# Fitting a nanobody to a bacterial four helix bundle protein

A lone tyrosine is the only aromatic residue in this site on a bacterial four helix bundle protein. It sits on a largely helical surface that mixes aliphatic side chains with acids and bases. The structures and binding outcomes here are all computed, and none has been checked by experiment.

Target sequence: MKNELSDRLLKLAVEIIIYLRTIKNSEESKIIKYQLIKSATSSGANYEEAQGAPSKTDFSNKVRIALKEMRESNYWLKVIKEAKIDNQPILEKLLNESEELKRILGKIASKTRKGS

Starting nanobody (VHH): QWQLVESGGGLVQAGGSLRLSCTASGFTFSKLLMGWYRQTAGNEREWVAVINSLGRIRYADSVEGRFTISRDNAKNTVYLQMNSLKPEDTAVYYCAALDIGDETETYELYWGQGTPVTVSS

Co-folded model of the target and the binder:
Amino acid sequence: MKNELSDRLLKLAVEIIIYLRTIKNSEESKIIKYQLIKSATSSGANYEEAQGAPSKTDFSNKVRIALKEMRESNYWLKVIKEAKIDNQPILEKLLNESEELKRILGKIASKTRKGS
Amino acid sequence: QWQLVESGGGLVQAGGSLRLSCTASGFTFSKLLMGWYRQTAGNEREWVAVINSLGRIRYADSVEGRFTISRDNAKNTVYLQMNSLKPEDTAVYYCAALDIGDETETYELYWGQGTPVTVSS
């Protein structure tokens, strides 16, 4: 359901904000934190805007942006893990949720493409 | 120069209600992700409720159904209506604003000074 996805996107963004506060600032981590917070909050915002889109084309465009932003969020979480910036258990949960939300947004984007 | 000013905290009996307010200045308020967090002694701050710039809301499981967050962009104010209060809701409540500076490629999470809430049994 569209409302459930919107809830999950906002929840993920909030959990990412909380998580990133536990990571020490450095030249590298500041860049990662900015990019990740921006992409995670933007993914949810674009999906919210899709719910009010005036046309199927506008809906599809907003969902594709939300998808791109979630892919970027997932990427930055992987960077935190692979660069060994952090290894807390919450990181794996965030990676799993972002991966699932990426797949859900991908399915929605694929369906709107076929209907155009 | 920014400000986040909370008000509305206090002492209340279990089952009672309080309404918290947070007035923001020095921001483009309508673009902020706003939220309420709370902190008990010896613990980290936990999120309670958030509302994004488009009005989408999320609550922590422990408060859902009892608390209501809302925003009034004309007044630069976010509210937290707290009903059916329990002793475990006792905490200092903080208003938070997330501001993302695209031109500076930075973000900042701003905090108010906090407003204490005590729920007696």

Numbering runs sequentially along each chain and follows no antibody scheme. At the start, the binder's CDR3 covers that tyrosine, Y34, and nearby target residues I37 and K38. CDR2 lies over target D7, L10 and E48, while the framework meets target V14, I18 and R21. Each mutant is built on and compared with the baseline, meaning the best design so far.

## Mutant 1

Y59->F + G101->N is expected to enhance affinity. Position 59 in CDR2 makes no lasting target contact with either ring, and position 101 in CDR3 only grazes target Y34 before and after. The contacts don't explain the gain, but both mutations enter the baseline.

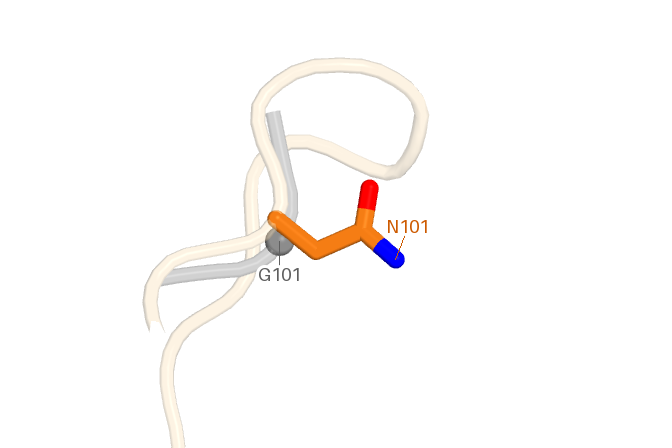
G101->N, with the old side chain in gray and the new in orange; target residues, blue in close-ups, are too distant to appear here. The close-ups each come from a single predicted structure, whose polar contacts are dashed; the text follows the consensus of the predictions, so the two can differ.

## Mutant 2

R58->Y + N101->L is predicted to diminish binding sharply. In the baseline, R58 in CDR2 rests against target L10 and K11, despite sharing the lysine's charge, while binder N101 skims target Y34. The mutant cannot be placed reliably on the target, so removing that charge conflict is not enough in this combination. Neither mutation is kept.

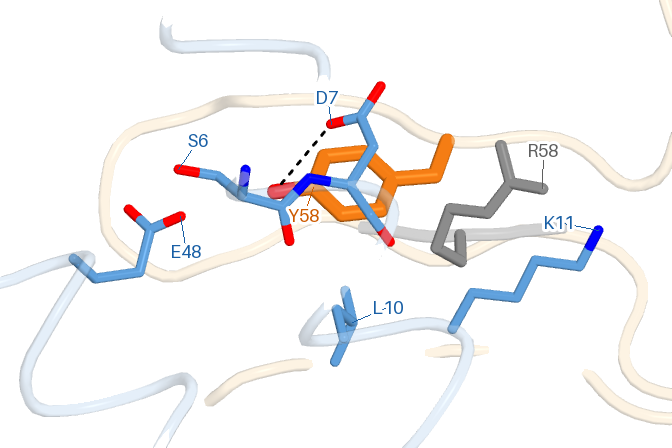
R58->Y beside target S6, D7, L10, K11 and E48.

## Mutant 3

With R58->T + Y107->R, expected affinity falls steeply, and the baseline stands. Threonine shortens the side chain facing target L10 and K11. Arginine replaces a CDR3 ring lying across target K33, Y34 and I37. A positive charge beside that lysine could be unfavorable, but no dependable complex emerges to show which mutation does the harm.

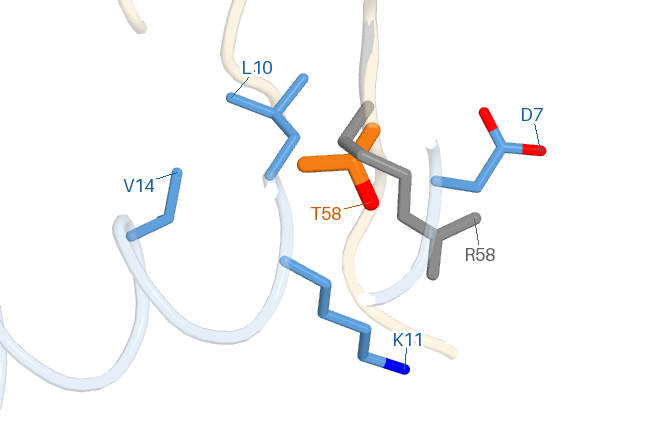
R58->T with target D7, L10, K11 and V14.

## Mutant 4

I100->S + D102->Y + E105->V + T106->M, all in CDR3, is expected to reduce affinity greatly. In the baseline, I100 meets target I37, and D102 hydrogen bonds to target Y34 while touching K38. Binder E105 leans on the same tyrosine, which T106 only brushes. The mutant has no clear binding mode, perhaps because so much of this grip changes at once, and is dropped.

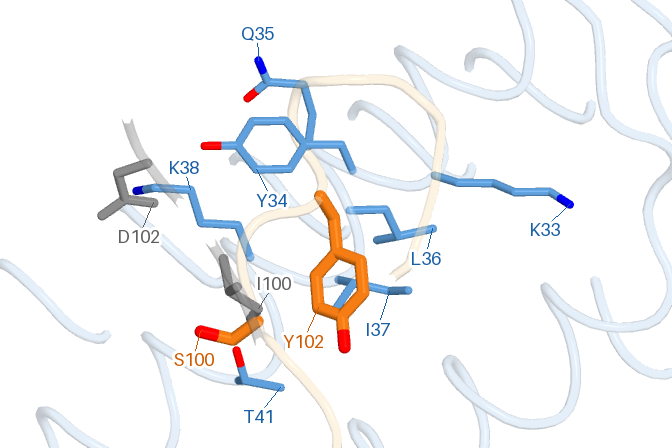
D102->Y and I100->S, overlaid on the baseline pose near target Y34, I37 and K38.

## Mutant 5

For V50->D + I100->L, the prediction is much diminished binding, so neither carries forward. V50 in CDR2 covers target L10 and V14, and binder I100 contacts target I37. Burying a carboxylate against aliphatic residues is usually costly, making aspartate the likelier culprit. That remains an inference, since the mutations come together and the mutant's placement is uncertain.

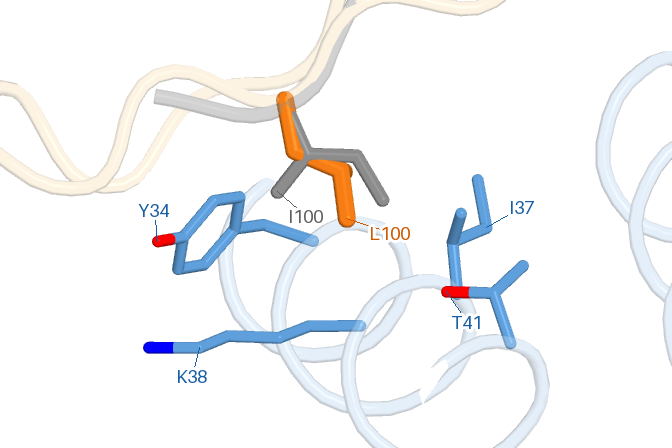
I100->L near target Y34, I37, K38 and T41.

## Mutant 6

I57->V + T106->V is expected to reduce affinity and is set aside. Position 57 in CDR2 loses its faint contact with target D7 and L10, while position 106 drifts from target Y34 toward K38, S42 and E69. The binder shifts: its R58 gains a salt bridge to target E48, but its W47 leaves target I18 and its R56 leaves target L10. Losing that nonpolar contact may outweigh the new bridge.

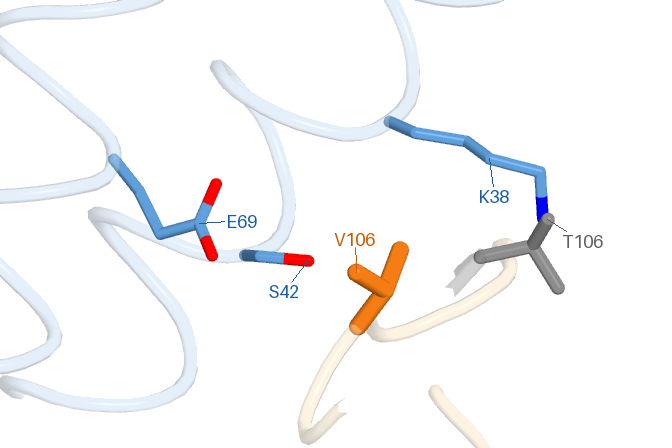
T106->V with target K38, S42 and E69, the old binder overlaid on the new pose.

## Mutant 7

R56->E + E105->F brings a large predicted loss of binding. R56 in CDR2 forms salt bridges with target D7 and E48, so glutamate would face two acids and plausibly be repelled. Phenylalanine replaces a CDR3 glutamate that touches target Y34, but without a trustworthy structure its share is unclear. The baseline is unchanged.

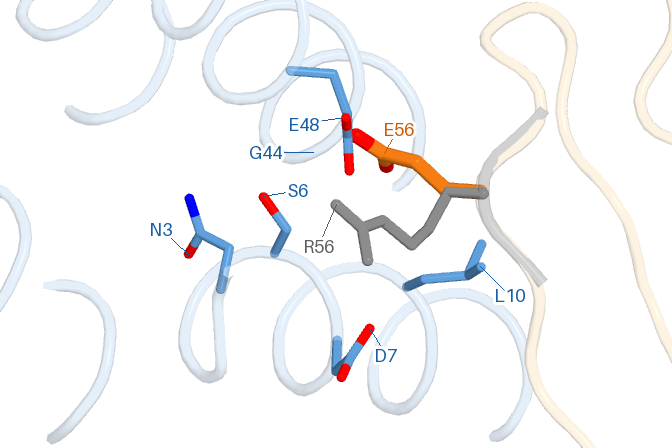
R56->E, overlaid on the baseline pose near target S6, D7, L10 and E48.

## Mutant 8

L33->V + D102->Y is predicted to diminish binding severely and is discarded. L33 in CDR1 only just reaches target L10, I17 and T41, whereas binder D102 hydrogen bonds to target Y34 and contacts K38. As in mutant 4, tyrosine at 102 accompanies an unresolved pose. This suggests that a small polar residue fits better, though neither mutant isolates it.

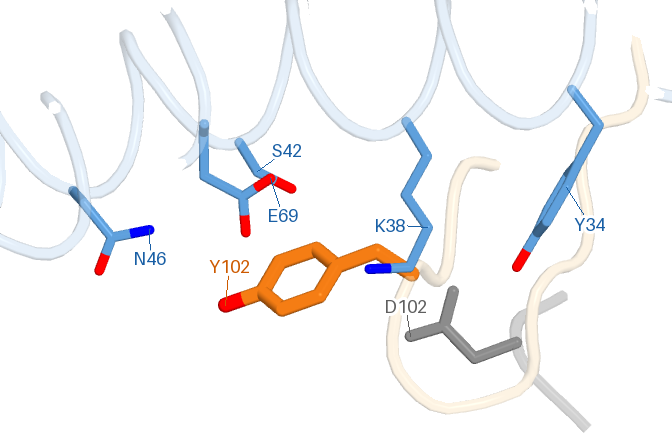
D102->Y, overlaid on the baseline pose near target Y34, K38 and S42.

## Mutant 9

I57->Y + R58->E + I100->V + E105->L is predicted to boost binding, and all four join the baseline. Binder E58 trades arginine's charge conflict with target K11 for a salt bridge to target K2, although it now sits near the acidic D7. Binder Y57 stays peripheral. In CDR3, V100 meets target Y34 and K38 instead of I37, and L105 keeps the contact with target Y34. The charge swap may help, but its contribution can't be separated out.

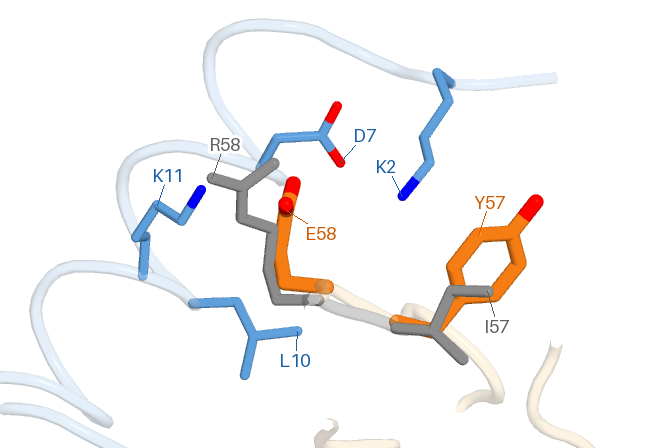
R58->E and I57->Y with target K2, D7, L10 and K11.

## Mutant 10

E58->V + L105->E is expected to enhance affinity, giving a new baseline. Binder V58 gives up the bridge to target K2 and nestles against D7, L10 and K11, while binder V50 loses target L10. The restored E105 still touches target Y34. With both an acid and a base near position 58, a neutral residue plausibly avoids repulsion from either. Neutrality is no guarantee, however, as mutants 2 and 3 show.

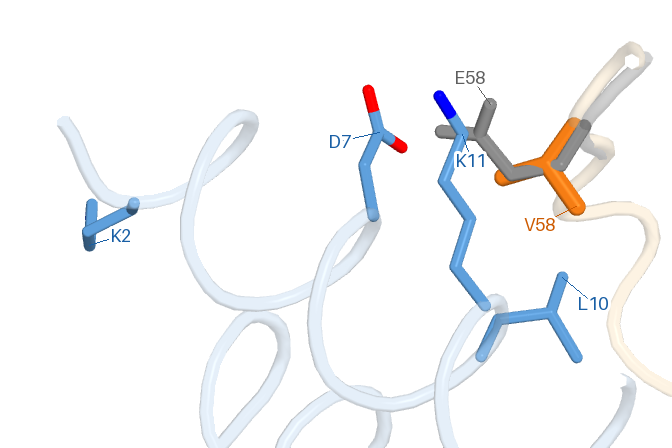
E58->V among target K2, D7, L10 and K11.

## Mutant 11

L33->I + D102->N leaves predicted affinity about the same. Binder I33 makes firmer contact with target T41, and N102 preserves both the hydrogen bond to target Y34 and the contact with K38. Size and hydrogen bonding may therefore matter more than charge at 102. The baseline keeps L33 and D102.

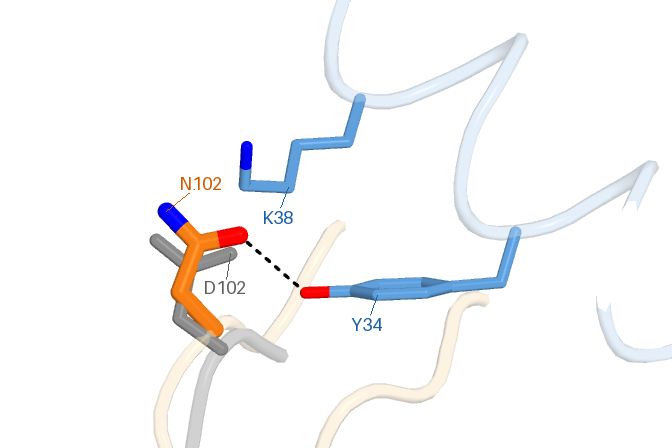
D102->N next to target Y34 and K38.

## Mutant 12

With N52->M + L98->R, binding is predicted to diminish drastically, and the pair is left behind. N52 in CDR2 hardly reaches target L10, but L98 in CDR3 sits against target I17 and I37. No convincing complex is found. A long, charged arginine facing two isoleucines seems the more probable cause.

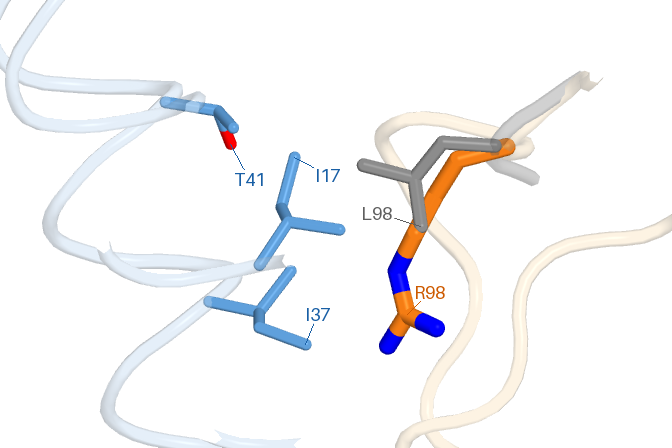
L98->R, overlaid on the baseline pose near target I17, I37 and T41.

## Mutant 13

R56->T + Y107->I is expected to reduce affinity by a wide margin. Binder T56 hydrogen bonds to target E48, but the salt bridges to that residue and D7 are gone. Binder I107 holds target Y34 and I37 yet misses K33, and binder L98 loses target I37. Both loops appear weakened, despite a new backbone hydrogen bond between binder Y57 and target K2. The baseline stays.

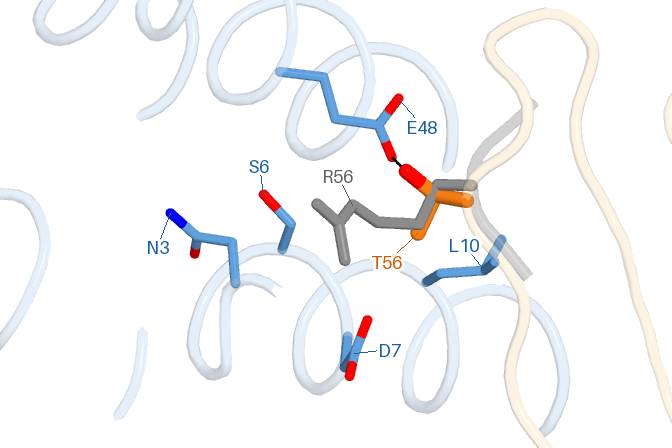
R56->T facing target S6, D7, L10 and E48.

## Mutant 14

R56->K + Y57->S is predicted to boost binding and becomes the baseline. Binder K56 lies along target S6, D7, L10 and E48, keeping only the salt bridge to D7. Binder S57, like the tyrosine, scarcely meets target D7 and L10, and framework E64 comes near the like-charged target D7. These contacts offer no clear reason for the gain, though they suggest that one bridge from position 56 can suffice.

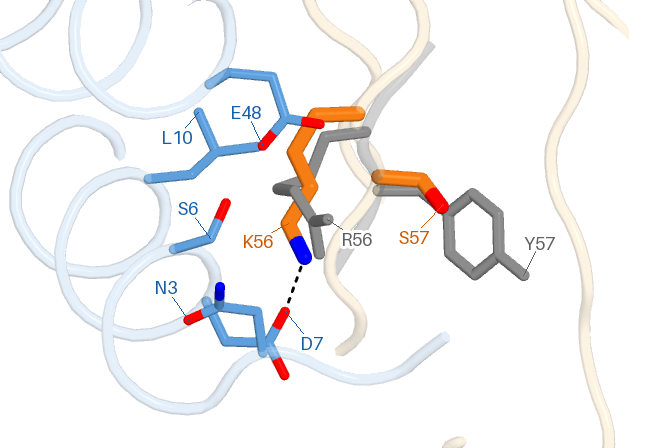
R56->K and Y57->S with target S6, D7, L10 and E48.

## Mutant 15

For E105->L + Y107->E, expected affinity drops heavily, so neither is retained. Binder E107 forms a salt bridge with target K33 but abandons Y34 and I37 for L20 and R21. Binder L105 spreads over target Y34, I37 and K38, while binder L98 and V100 lose target I37 and Y34, respectively. Since leucine at 105 was tolerated in mutant 9, the missing ring is the stronger suspect.

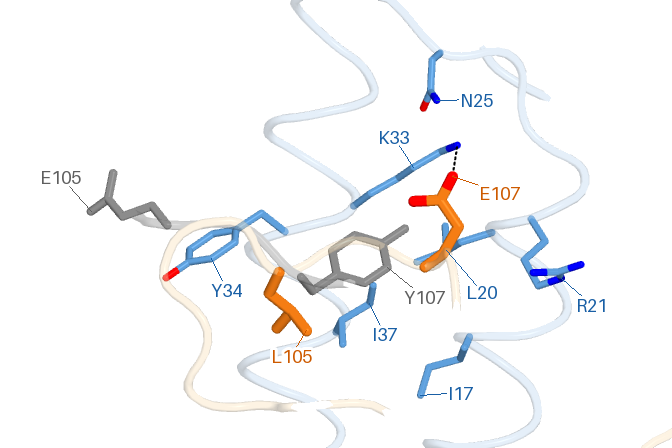
Y107->E and E105->L near target R21, K33, Y34 and I37, the old binder overlaid on the new pose.

## Mutant 16

S57->F + F59->Y + V100->I + Y107->M is expected to reduce affinity and is not adopted. The two CDR2 positions remain marginal, and binder I100 adds contacts with target I37 and K38. However, binder M107 keeps target Y34 and I37 without reaching K33, and framework E64 loses its salt bridge to target K11. Either loss might offset the extra packing.

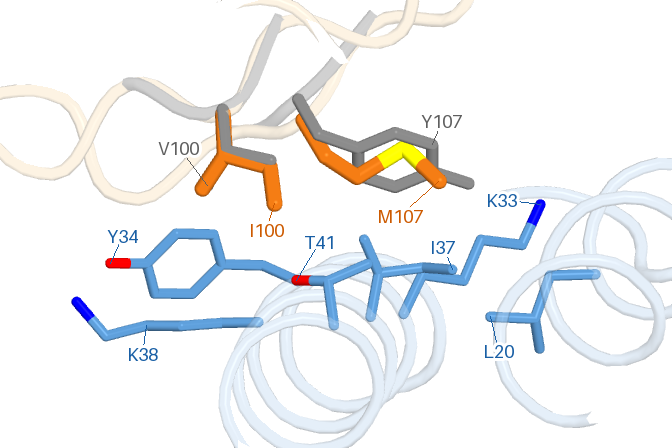
Y107->M and V100->I with target K33, Y34, I37 and K38.

## Mutant 17

V58->I + L98->Y greatly diminishes predicted binding, leaving the baseline in place. Binder I58 touches the same target residues as valine, whereas Y98 retains target I17 but loses I37. Target K11 also loses its contact with framework W47 and its salt bridge to framework D61. Added bulk at either position could be disturbing how the binder sits.

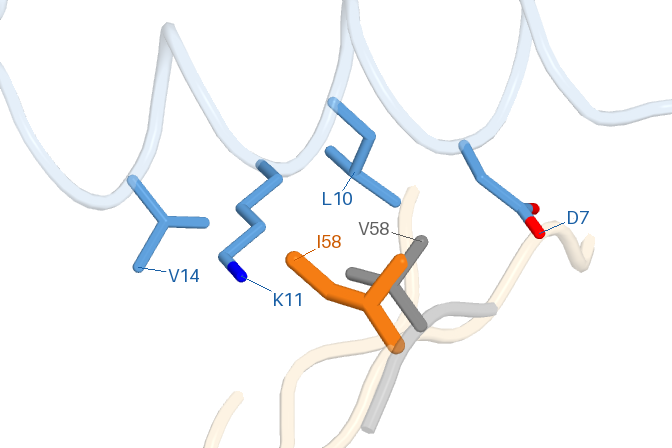
V58->I beside target D7, L10, K11 and V14.

## Mutant 18

L54->P + L98->M + N101->S + Y107->N is predicted to diminish binding. P54 in CDR2 keeps leucine's contacts with target A45, E48 and E49, and binder M98 still spans target I17 and I37. Binder S101 and N107 gain hydrogen bonds involving backbone atoms, to target K38 and Y34 respectively. Yet position 107 loses target K33, and the framework loses contacts with target I18 and K11. The new hydrogen bonds apparently don't compensate, and the baseline holds.

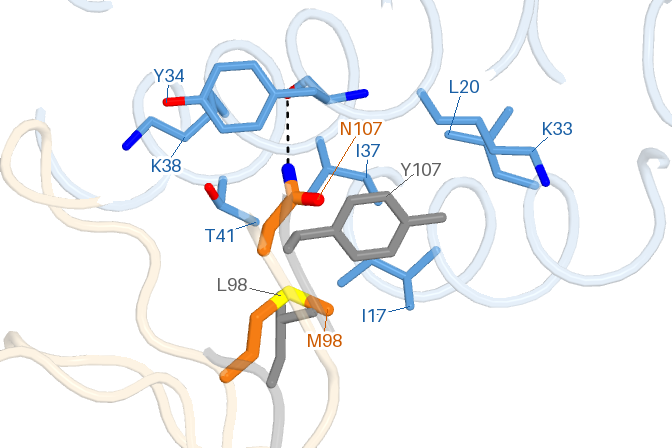
Y107->N and L98->M with target I17, K33, Y34 and I37.

## Mutant 19

V50->F + N52->S + L54->G + K56->R, all in CDR2, is expected to reduce affinity and is not kept. Target E48 gains a hydrogen bond from S52 and a salt bridge from R56, while binder F50 stays on target V14. Glycine, however, gives up nearly all of leucine's contact with target A45, E48 and E49, and framework Y37 and W47 lose target I18 and K11, respectively. Lost packing may again outweigh added polar bonds.

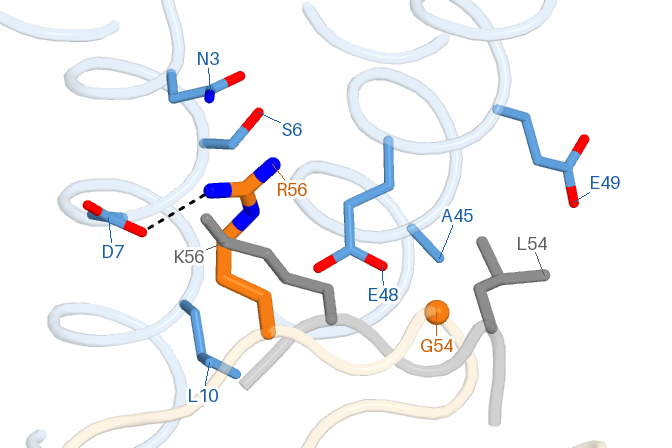
K56->R and L54->G near target D7, A45, E48 and E49.

## The best design

Mutant 14 ranks highest, with far better predicted binding than the start. Its net mutations are R56->K + I57->S + R58->V + Y59->F + I100->V + G101->N.

Final sequence: QWQLVESGGGLVQAGGSLRLSCTASGFTFSKLLMGWYRQTAGNEREWVAVINSLGKSVFADSVEGRFTISRDNAKNTVYLQMNSLKPEDTAVYYCAALDVNDETETYELYWGQGTPVTVSS

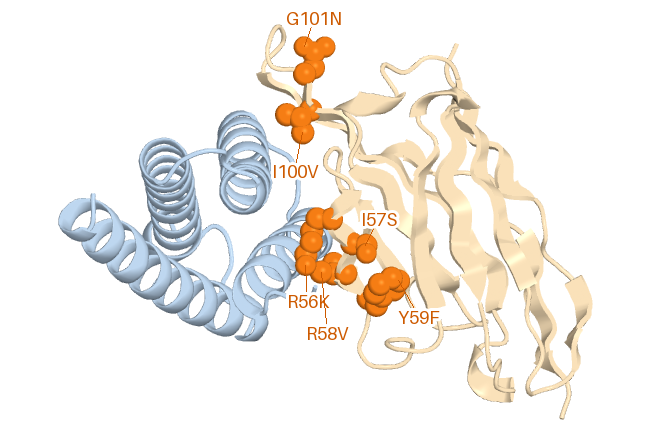
The whole final complex, with the target in pale blue, the binder in pale orange and side chains that differ from the start as orange spheres.

## What this target wants from a binder

Every mutant changes several residues, so preferences at single positions are inferences.

In CDR3, the predictions favor tyrosine at 107, spanning target K33, Y34 and I37; every mutant that replaces it fares worse. They also favor leucine at 98 against target I17 and I37, a compact aliphatic residue such as valine at 100, and aspartate or asparagine at 102 to hydrogen bond with target Y34.

In CDR2, they favor a positive residue at 56 near target D7 and E48, and valine at 58 between target D7 and K11. Nonpolar side chains suit position 50, over target V14, and position 54, by target A45. The framework contributes too: Y37, W47 and W111 together cover target V14, I18 and R21, while binder D61 and E64 pair with target K11.

The predictions argue against acids at binder positions 50 and 56, either charge at 107, arginine or tyrosine at 98, and tyrosine at 102. They also tend to disfavor a new hydrogen bond or salt bridge that comes at the expense of existing packing.